This thread is about a 90-residue minibinder against an antitoxin Xre/MbcA/ParS-like toxin-binding domain-containing protein from Eubacteriales.

Target sequence: MDMLEFFLNEYEEEAWNRFASCFEDVNIQINGVPQEIVNVIFNILGDNTGYDWLHKSLHKFDGKSAIELLKTKKGEKALKAFIMRLPN
Starting binder, the first reference: MSSSKLLYPERFDTLDEALEEAEEQAEEAKEEYGEPVEESELEYDPEYGVHMQILIFEDPDSEEGEYIEHDIIIRELYNGKYLVKVIKTT

Modelled complex:
């Protein structure tokens, strides 16, 4: 099964907006990563681990990293759906 | 294949508030689906740093006796606050 298409189909914009609203803004910006995603990841993992996570190869996405997925809108939506279901 | 969906995420200042909300979410699920066929305690998982309770209900709309699972999760955030979320799996 193509996990990108699976998570893309599971993505719901309203669910993401409510989920993301639970996380405070952090004073860290990462090029190529929407601030709402930085806020979620850094509040969950902390700044050093969160930075590493964003660059980490994700087995579920055939080794693509979060930053690589974020190069497309489909990848961004799939990543958001994936994040909402952590820890799995 | 099973499908999962995030329900009712909310942030709380204290663990006690998060625990009260987790109890309320379990009661709301029981009001919707009746008594669960399986119900765990709300237990801390040190591997993931979360408290989790699992409720399994019979799906009232299923012709094949399928189940509905609610995972009620409390996660401590790096700012010292707590996220409560419910993941529904069917």
């Amino acid at each position: 099964m193509d996990m990108l298409e699976f998570f893309l189909n599971e993505y719901e914009e309203e669910a993401w907006n409510r989920f993301a609203s639970c996380f405070e803004d952090v004073n860290i910006q990462i090029n190529g990563v929407p601030q709402e995603i930085v806020n979620v990841i850094f509040n969950i993992l902390g700044d050093n681990t969160g930075y590493d996570w964003l660059h980490k190869s994700l087995h579920k996405f055939d080794g693509k990293s979060a930053i690589e997925l974020l190069k497309t809108k489909k990848g961004e939506k799939a990543l958001k759906a994936f994040i909402m279901r952590l820890p799995n | 294949m099973s499908s999962s969906k995030l329900l009712y995420p909310e942030r709380f200042d204290t663990l006690d508030e998060a625990l009260e909300e987790a109890e309320e979410q379990a009661e709301e699920a029981k009001e919707e689906y009746g008594e669960p066929v399986e119900e765990s305690e709300l237990e801390y998982d040190p591997e993931y740093g979360v408290h989790m309770q699992i409720l399994i209900f019979e799906d009232p709309d299923s012709e094949e006796g399928e189940y509905i699972e609610h995972d009620i999760i409390i996660r401590e955030l790096y700012n010292g606050k707590y996220l409560v979320k419910v993941i529904k799996t069917t």

Every structure and every binding effect below comes out of a computer; nobody has measured any of it.

## Lys85Thr

The first mutant has one swap, Lys85Thr, on the binder's last strand. In the reference, the Lys85 side chain hydrogen-bonds to the backbone of the target's Met84 and Leu86.

For the Lys85Thr variant, the interface with the target is predicted to bind far better. It becomes the reference.

Thr85 gives up both hydrogen bonds and rests against the target's Phe19 instead. Pro9's backbone hydrogen bond to Arg18 and Asn79's hydrogen bond to Glu24 also drop out, so a tally of contacts doesn't explain the gain. One possible reason is that a small, uncharged side chain with a methyl group is better company for an aromatic ring than a lysine is.

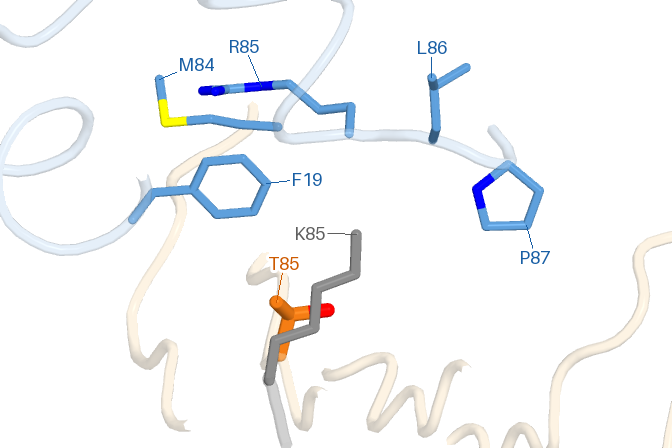
Close-up of Lys85Thr, with the old side chain in gray, the new one in orange and the target's Phe19, Met84, Arg85, Leu86 and Pro87 in blue. In every panel, a dashed line is a polar contact in that particular model; the discussion ignores those that don't recur across predictions.

## Leu83Ile

Next is Leu83Ile, on the same strand. In the reference, Leu83 sits against three target residues: Phe19, Cys22 and Phe23.

Annotation for the binder: Leu83Ile makes it bind the target far worse, as modelled. The reference stays put.

Ile83 keeps Cys22 and Phe23 but loses Phe19, while the binder's Met1 picks up the target's Met1. Leucine and isoleucine are equally greasy and the same size, so the likely issue is shape: isoleucine branches closer to the backbone and may not fill the same space.

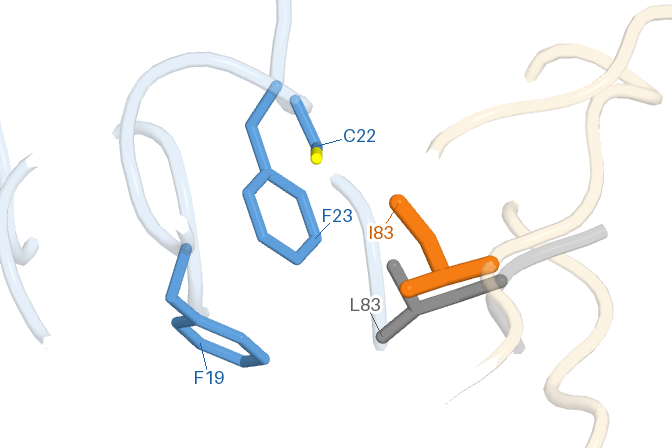
Close-up of Leu83Ile beside the target's Phe19, Cys22 and Phe23.

## Ser4Glu/Leu6Arg/Tyr48Arg/Leu83Phe

This mutant carries four swaps. Ser4, on the first strand, hydrogen-bonds to the target's Glu10 and Arg85 through both its backbone and its side chain. Leu6 lies against Phe19 and Met84, the loop residue Tyr48 covers Pro87, and Leu83 has the three contacts just described.

Ser4Glu/Leu6Arg/Tyr48Arg/Leu83Phe on the binder: predicted binding is far down vs. the reference, which doesn't change.

The model can't place any of the four new side chains with confidence, so there are no new contacts to read. Putting a charged arginine where Leu6 met hydrophobic residues is a plausible problem, but the four swaps came together and the blame can't be divided.

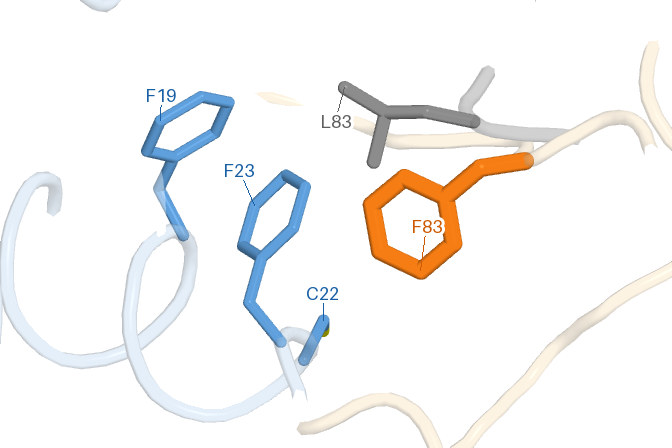
Close-up of Leu83Phe, one of the four swaps, beside the target's Phe19, Cys22 and Phe23.

## Glu10Ile/Tyr48Leu/Asp71Glu/Tyr78Phe

Another four. The binder's Glu10 only grazes the target's Cys22, and Tyr48 covers Pro87. Asp71 has no lasting contact with the target. Tyr78, in a loop, pairs backbone to backbone with Asn43 and lays its side chain on Leu45 and Gly46.

On this prediction, Glu10Ile/Tyr48Leu/Asp71Glu/Tyr78Phe would make binding far weaker. None of it is carried forward.

Oddly, the contacts at all four positions look the same as before, and Met1 even gains the target's Met1. The contacts don't explain the drop, and nothing here shows which swap is responsible.

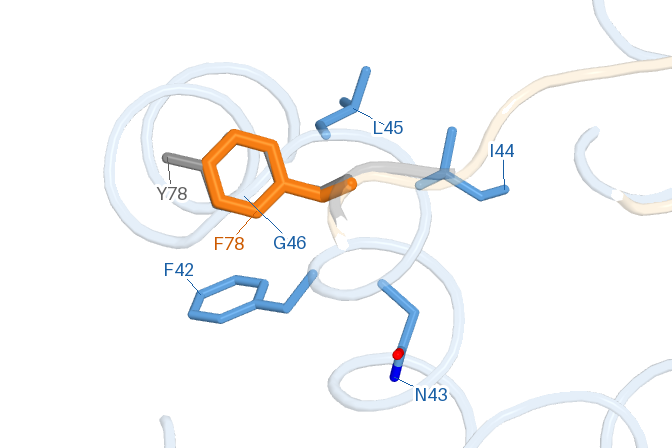
Close-up of Tyr78Phe, one of the four swaps, beside the target's Phe42, Asn43, Ile44, Leu45 and Gly46.

## Arg11Glu

Back to a single swap, on the first strand. The Arg11 side chain hydrogen-bonds to the backbone of the target's Cys22 and also lies against that residue.

Let's talk about Arg11Glu. It is predicted to hurt binding to the target badly, so Arg11 stays in the reference.

Glu11 has no reliable position in the model. The swap turns a positive charge into a negative one, and losing the positive group that reached Cys22 is the likeliest reason.

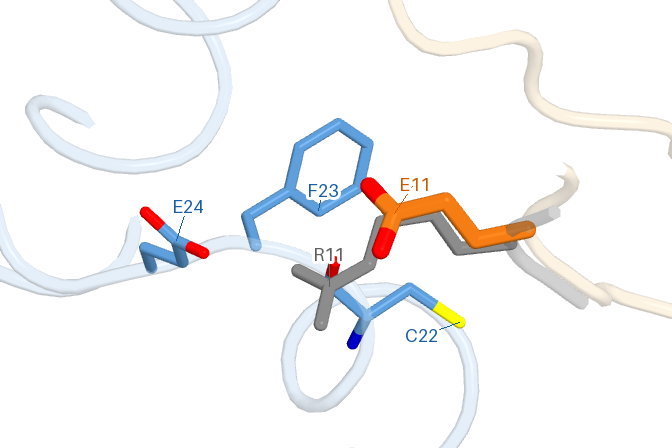
Close-up of Arg11Glu beside the target's Cys22, Phe23 and Glu24.

## Pro9Tyr

Two residues earlier on the strand is Pro9, which nestles against the target's Arg18 and Phe19. This mutant makes it a tyrosine.

For the Pro9Tyr variant, the interface with the target is expected to bind far worse. Pro9 is kept.

The model isn't sure where Tyr9 goes. Tyrosine is much bulkier than proline, so crowding is a fair guess, though no more than that.

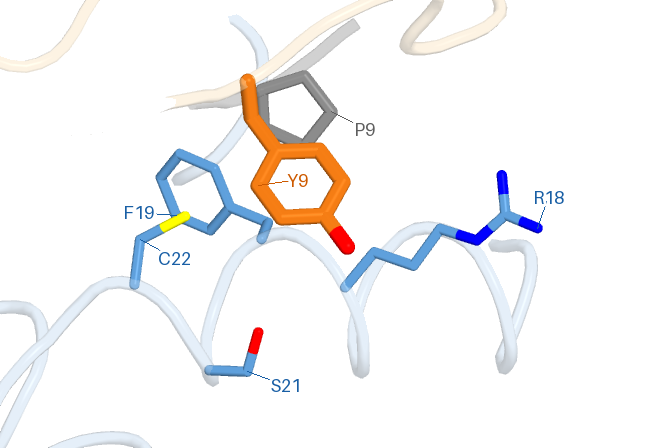
Close-up of Pro9Tyr beside the target's Arg18, Phe19, Ser21 and Cys22.

## Leu83Met

Position 83 again, this time with methionine. The reference Leu83 touches the target's Phe19, Cys22 and Phe23.

Annotation for the binder: Leu83Met makes it bind the target far worse, by the same kind of prediction. Leu83 remains.

Met83 keeps all three contacts. Elsewhere, the binder's Asp45 reaches Pro87, Glu47 forms a salt bridge with Lys56 and Tyr48 meets Leu86, while Ile73 lets go of Pro87. That is more contact overall with a poorer result, so the list doesn't account for it. Methionine's longer, floppier chain may simply fit less snugly.

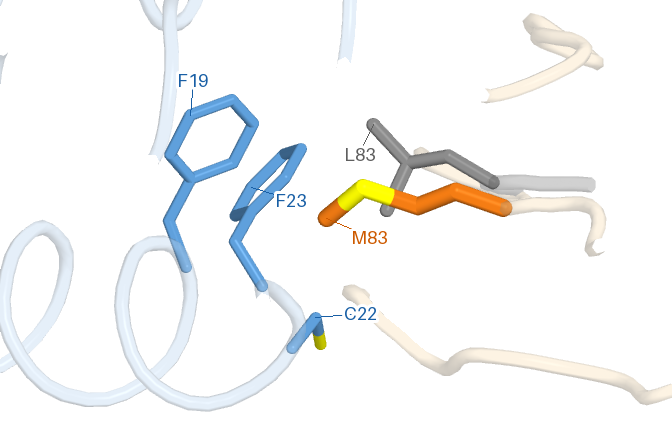
Close-up of Leu83Met beside the target's Phe19, Cys22 and Phe23.

## Tyr78Val

Now the loop tyrosine alone. Tyr78 has its backbone pairing with Asn43, and its ring lies on Leu45 and Gly46.

Tyr78Val on the binder: predicted binding is up vs. the reference. Val78 is carried forward.

The backbone pairing survives. Val78 leaves Leu45 and Gly46 and sits against Asn43, which Leu77 now touches as well; Met1 also reaches the target's Met1. A compact hydrophobic side chain seems to suit this spot better than a large ring.

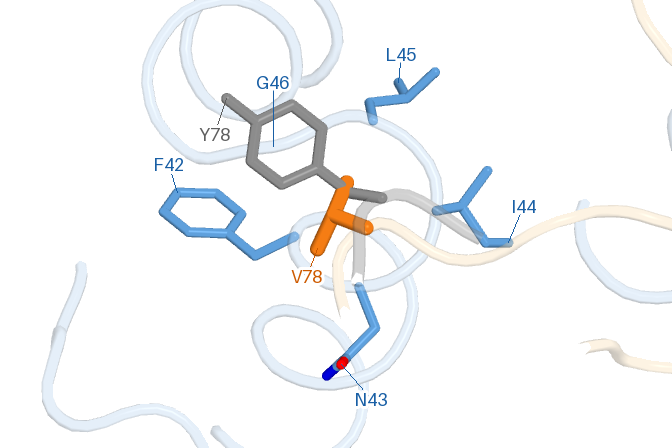
Close-up of Tyr78Val beside the target's Phe42, Asn43, Ile44, Leu45 and Gly46.

## Arg11Tyr/Tyr48Glu/Met52Tyr/Asn79Lys

Four swaps at once. Arg11 has its hydrogen bond to the Cys22 backbone, Tyr48 and Met52 both cover the target's Pro87, and Asn79 just brushes Glu24 and Asn43.

On this prediction, Arg11Tyr/Tyr48Glu/Met52Tyr/Asn79Lys would make binding far weaker. The reference is unchanged.

All four new side chains are poorly resolved in the model. Tyr11, like the earlier Glu11, lacks arginine's positive charge, which may be part of the story, but the other three swaps could matter just as much.

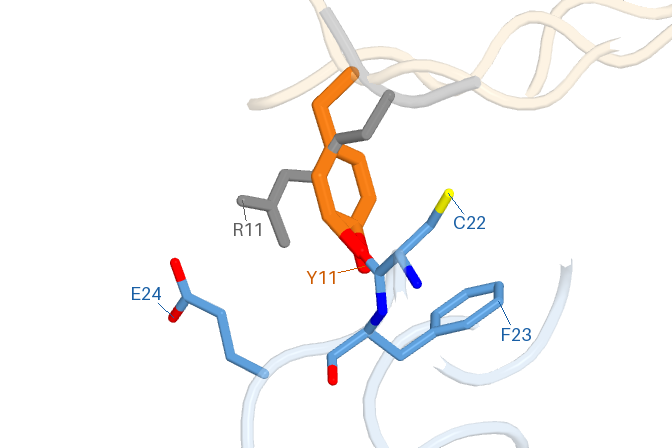
Close-up of Arg11Tyr, one of the four swaps, beside the target's Cys22, Phe23 and Glu24.

## Ser2His

Ser2 is in the loose start of the binder and makes only glancing contact with the target's Phe6. This mutant puts histidine there.

Let's talk about Ser2His. It isn't predicted to change binding to the target noticeably, so the reference keeps Ser2.

His2 makes the same glancing contact, and Met1 loses its hold on the target's Met1. With so little touching at position 2, a small effect is unsurprising.

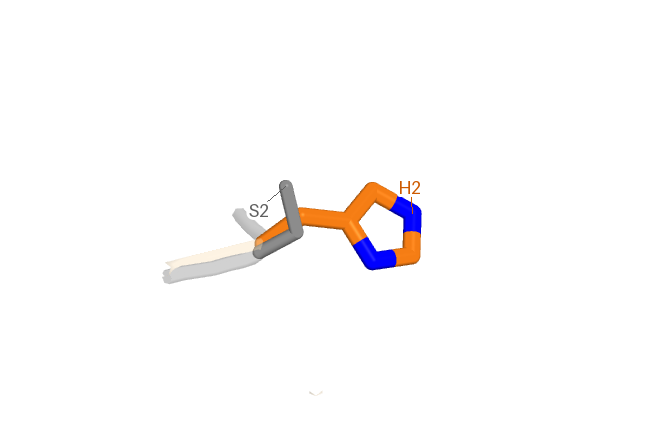
Close-up of Ser2His, where no target residue is close enough to be drawn.

## Arg75Ser

Arg75, on the fifth strand, lies along the target's Ile44. The swap is to serine.

For the Arg75Ser variant, the interface with the target is modelled to bind far worse. Arg75 stays.

Ser75 has no lasting contact with the target. Serine is far shorter, so it probably can't reach Ile44 at all.

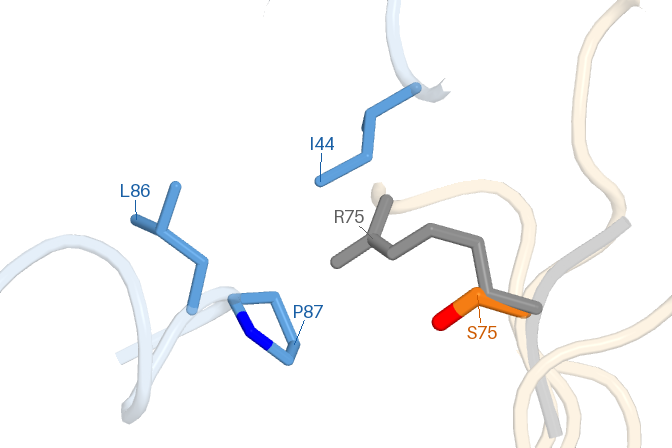
Close-up of Arg75Ser beside the target's Ile44, Leu86 and Pro87.

## Asp71Asn

Asp71 is on the same strand. In the current reference it hydrogen-bonds to the target's Asn88, near the end of the chain.

Annotation for the binder: Asp71Asn makes it bind the target no differently, as far as the prediction can tell. Asp71 is kept.

Asn71 loses that hydrogen bond and finds nothing steady in its place. The contact was apparently worth little.

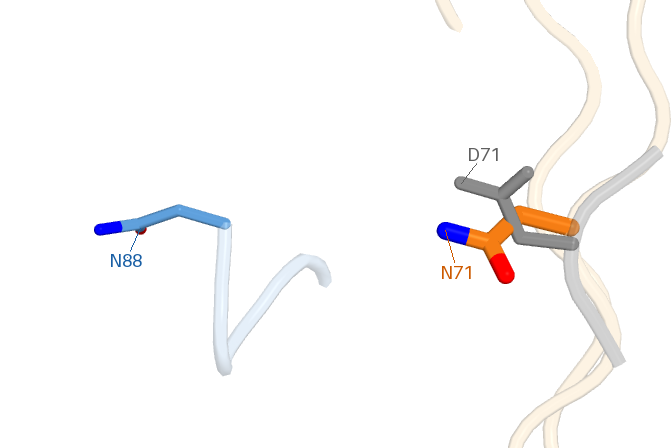
Close-up of Asp71Asn beside the target's Asn88.

## Val78Arg

Here the new valine becomes arginine. Val78 pairs backbone to backbone with the target's Asn43 and rests its side chain on the same residue.

Val78Arg on the binder: predicted binding is far down vs. the reference. Val78 remains.

Arg78 keeps both Asn43 contacts and adds a salt bridge to Asp47. Arg75 gains a hydrogen bond to the Leu86 backbone, and Val50 meets Pro87. Against that, Leu6 loses Met84, Pro9 loses Phe19 and Ile73 loses Pro87. A long, charged side chain may gain its salt bridge at the cost of the hydrophobic packing elsewhere.

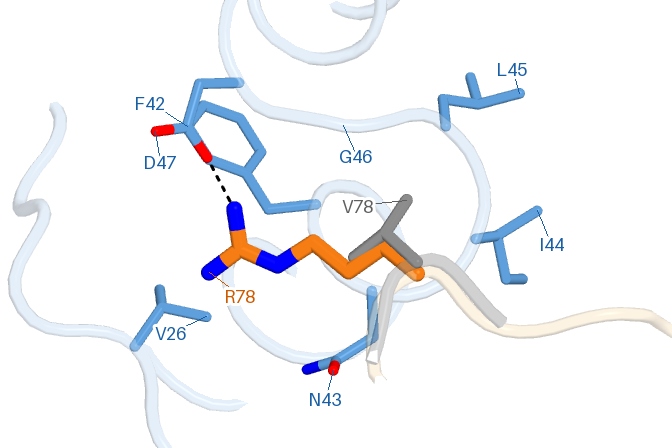
Close-up of Val78Arg beside the target's Val26, Phe42, Asn43, Ile44, Leu45, Gly46 and Asp47.

## Ser2His/Tyr8Phe/Glu10Gly/Asp16Glu

Ser2His returns with three companions. Ser2 grazes the target's Phe6 and the binder's Glu10 grazes Cys22, while Tyr8 and Asp16, the latter on the first helix, have no steady contact.

On this prediction, Ser2His/Tyr8Phe/Glu10Gly/Asp16Glu would make binding stronger. All four swaps go into the reference.

The changes in contact are faint: His2 also brushes the target's Glu10, and Phe8 brushes Arg18. Ser2His did nothing noticeable alone, so the gain needs at least one of the other three, but which one is unresolved and the contacts don't say.

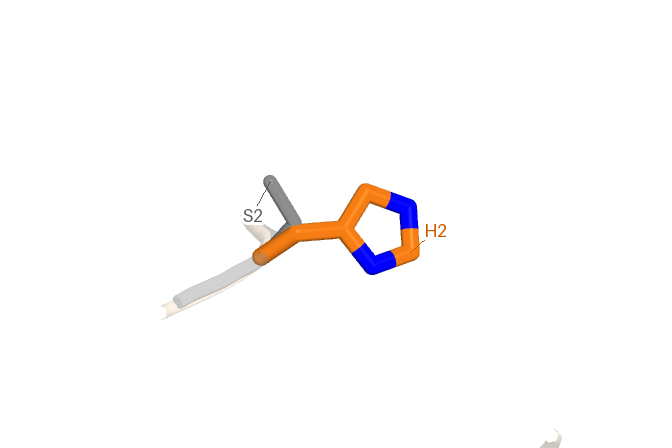
Close-up of Ser2His, one of the four swaps, where no target residue is close enough to be drawn.

## Met1Phe

The binder's Met1 lies against the target's Met1 and Phe6. The swap is to phenylalanine.

Let's talk about Met1Phe. It isn't expected to change binding to the target much either way, and Met1 is retained.

Phe1 holds the same two residues, though Asn79 loses its hydrogen bond to Glu24. One hydrophobic side chain seems to stand in for another here.

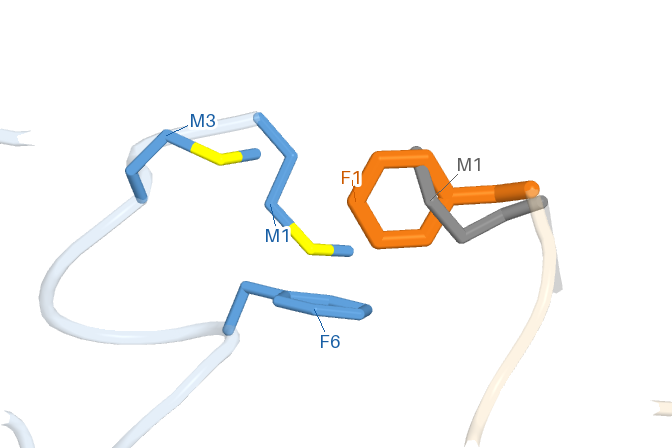
Close-up of Met1Phe beside the target's Met1, Met3 and Phe6.

## Glu66Asp/Val78Gly/Lys88Glu/Thr89Ser

Of these four positions, only Val78 touches the target, through its backbone pairing and side-chain contact with Asn43. Glu66, Lys88 and Thr89 have no steady contact.

For the Glu66Asp/Val78Gly/Lys88Glu/Thr89Ser variant, the interface with the target is predicted to bind worse. The reference stands.

Gly78 keeps the backbone pairing but has no side chain to lay on Asn43. That is the one visible loss, though the other swaps can't be ruled out.

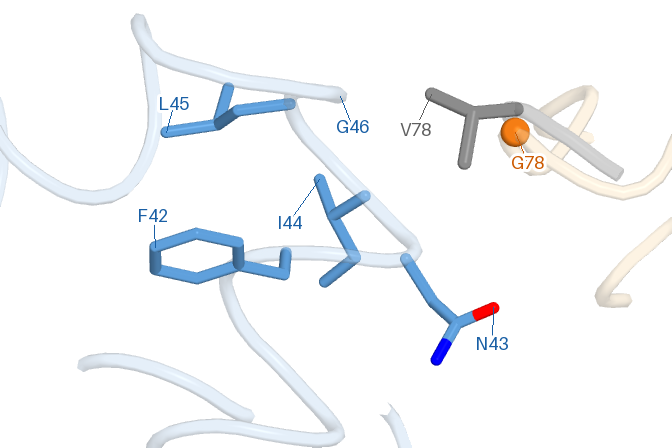
Close-up of Val78Gly, one of the four swaps, beside the target's Phe42, Asn43, Ile44, Leu45 and Gly46.

## Leu83Ser

Leu83 once more, with its contacts to the target's Phe19, Cys22 and Phe23. This mutant makes it serine.

Annotation for the binder: Leu83Ser makes it bind the target far worse, on the computed models. Leu83 stays.

Ser83 holds only Phe23. Asp45 and Val50 reach Pro87 and Tyr48 reaches Leu86, but Ser4 loses its backbone hydrogen bond to Arg85, Leu6 loses Met84 and Pro9 loses Phe19. A small, polar side chain is a poor match for a hydrophobic patch.

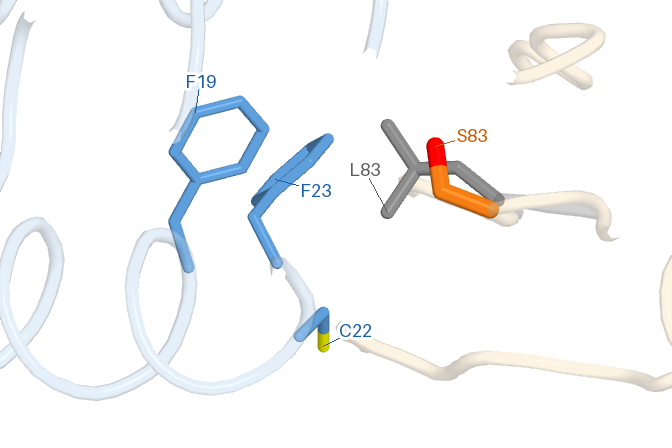
Close-up of Leu83Ser beside the target's Phe19, Cys22 and Phe23.

## Where the design ends up

The overall best is the start plus Lys85Thr, Tyr78Val and Ser2His/Tyr8Phe/Glu10Gly/Asp16Glu, and it is predicted to bind far better than the start.

Final binder: MHSSKLLFPGRFDTLEEALEEAEEQAEEAKEEYGEPVEESELEYDPEYGVHMQILIFEDPDSEEGEYIEHDIIIRELVNGKYLVTVIKTT

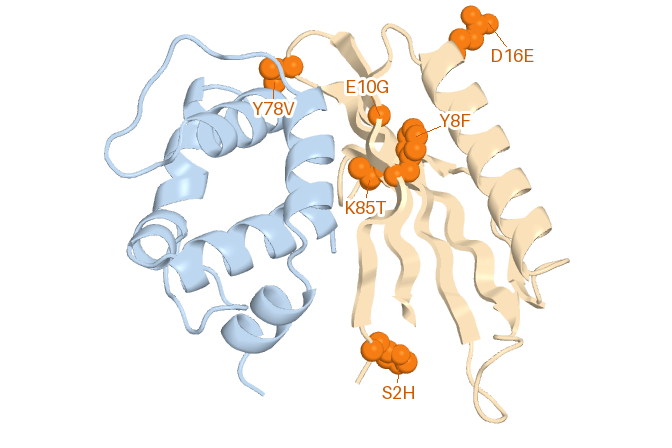
The whole final complex, with the target in pale blue, the binder in pale orange and the side chains that differ from the start as orange spheres.

## What this target wants from a binder

The predictions favor leucine at position 83, facing the target's Phe19, Cys22 and Phe23. Isoleucine, methionine and serine each do far worse alone, so being hydrophobic isn't enough; shape seems to count too. They also favor arginine at 11, reaching the Cys22 backbone, arginine at 75, long enough to lie on Ile44, and proline at 9, against Arg18 and Phe19.

At 78, beside Asn43, a compact hydrophobic side chain does best. Valine beats tyrosine and arginine is far worse, while phenylalanine and glycine appear only in losing groups. At 85, threonine beside Phe19 is much preferred to lysine, the only other residue tried.

Ser4, Leu6, Tyr48 and Met52 all touch the target, but their swaps were only tested in groups, so keeping them is sensible rather than proven. Positions 1, 2 and 71 look forgiving, and effort there is likely to bring little. The things to avoid are a charge or a small polar residue in place of a hydrophobic contact, and trust in contact counts alone: several mutants keep or add contacts and are still predicted to bind far worse.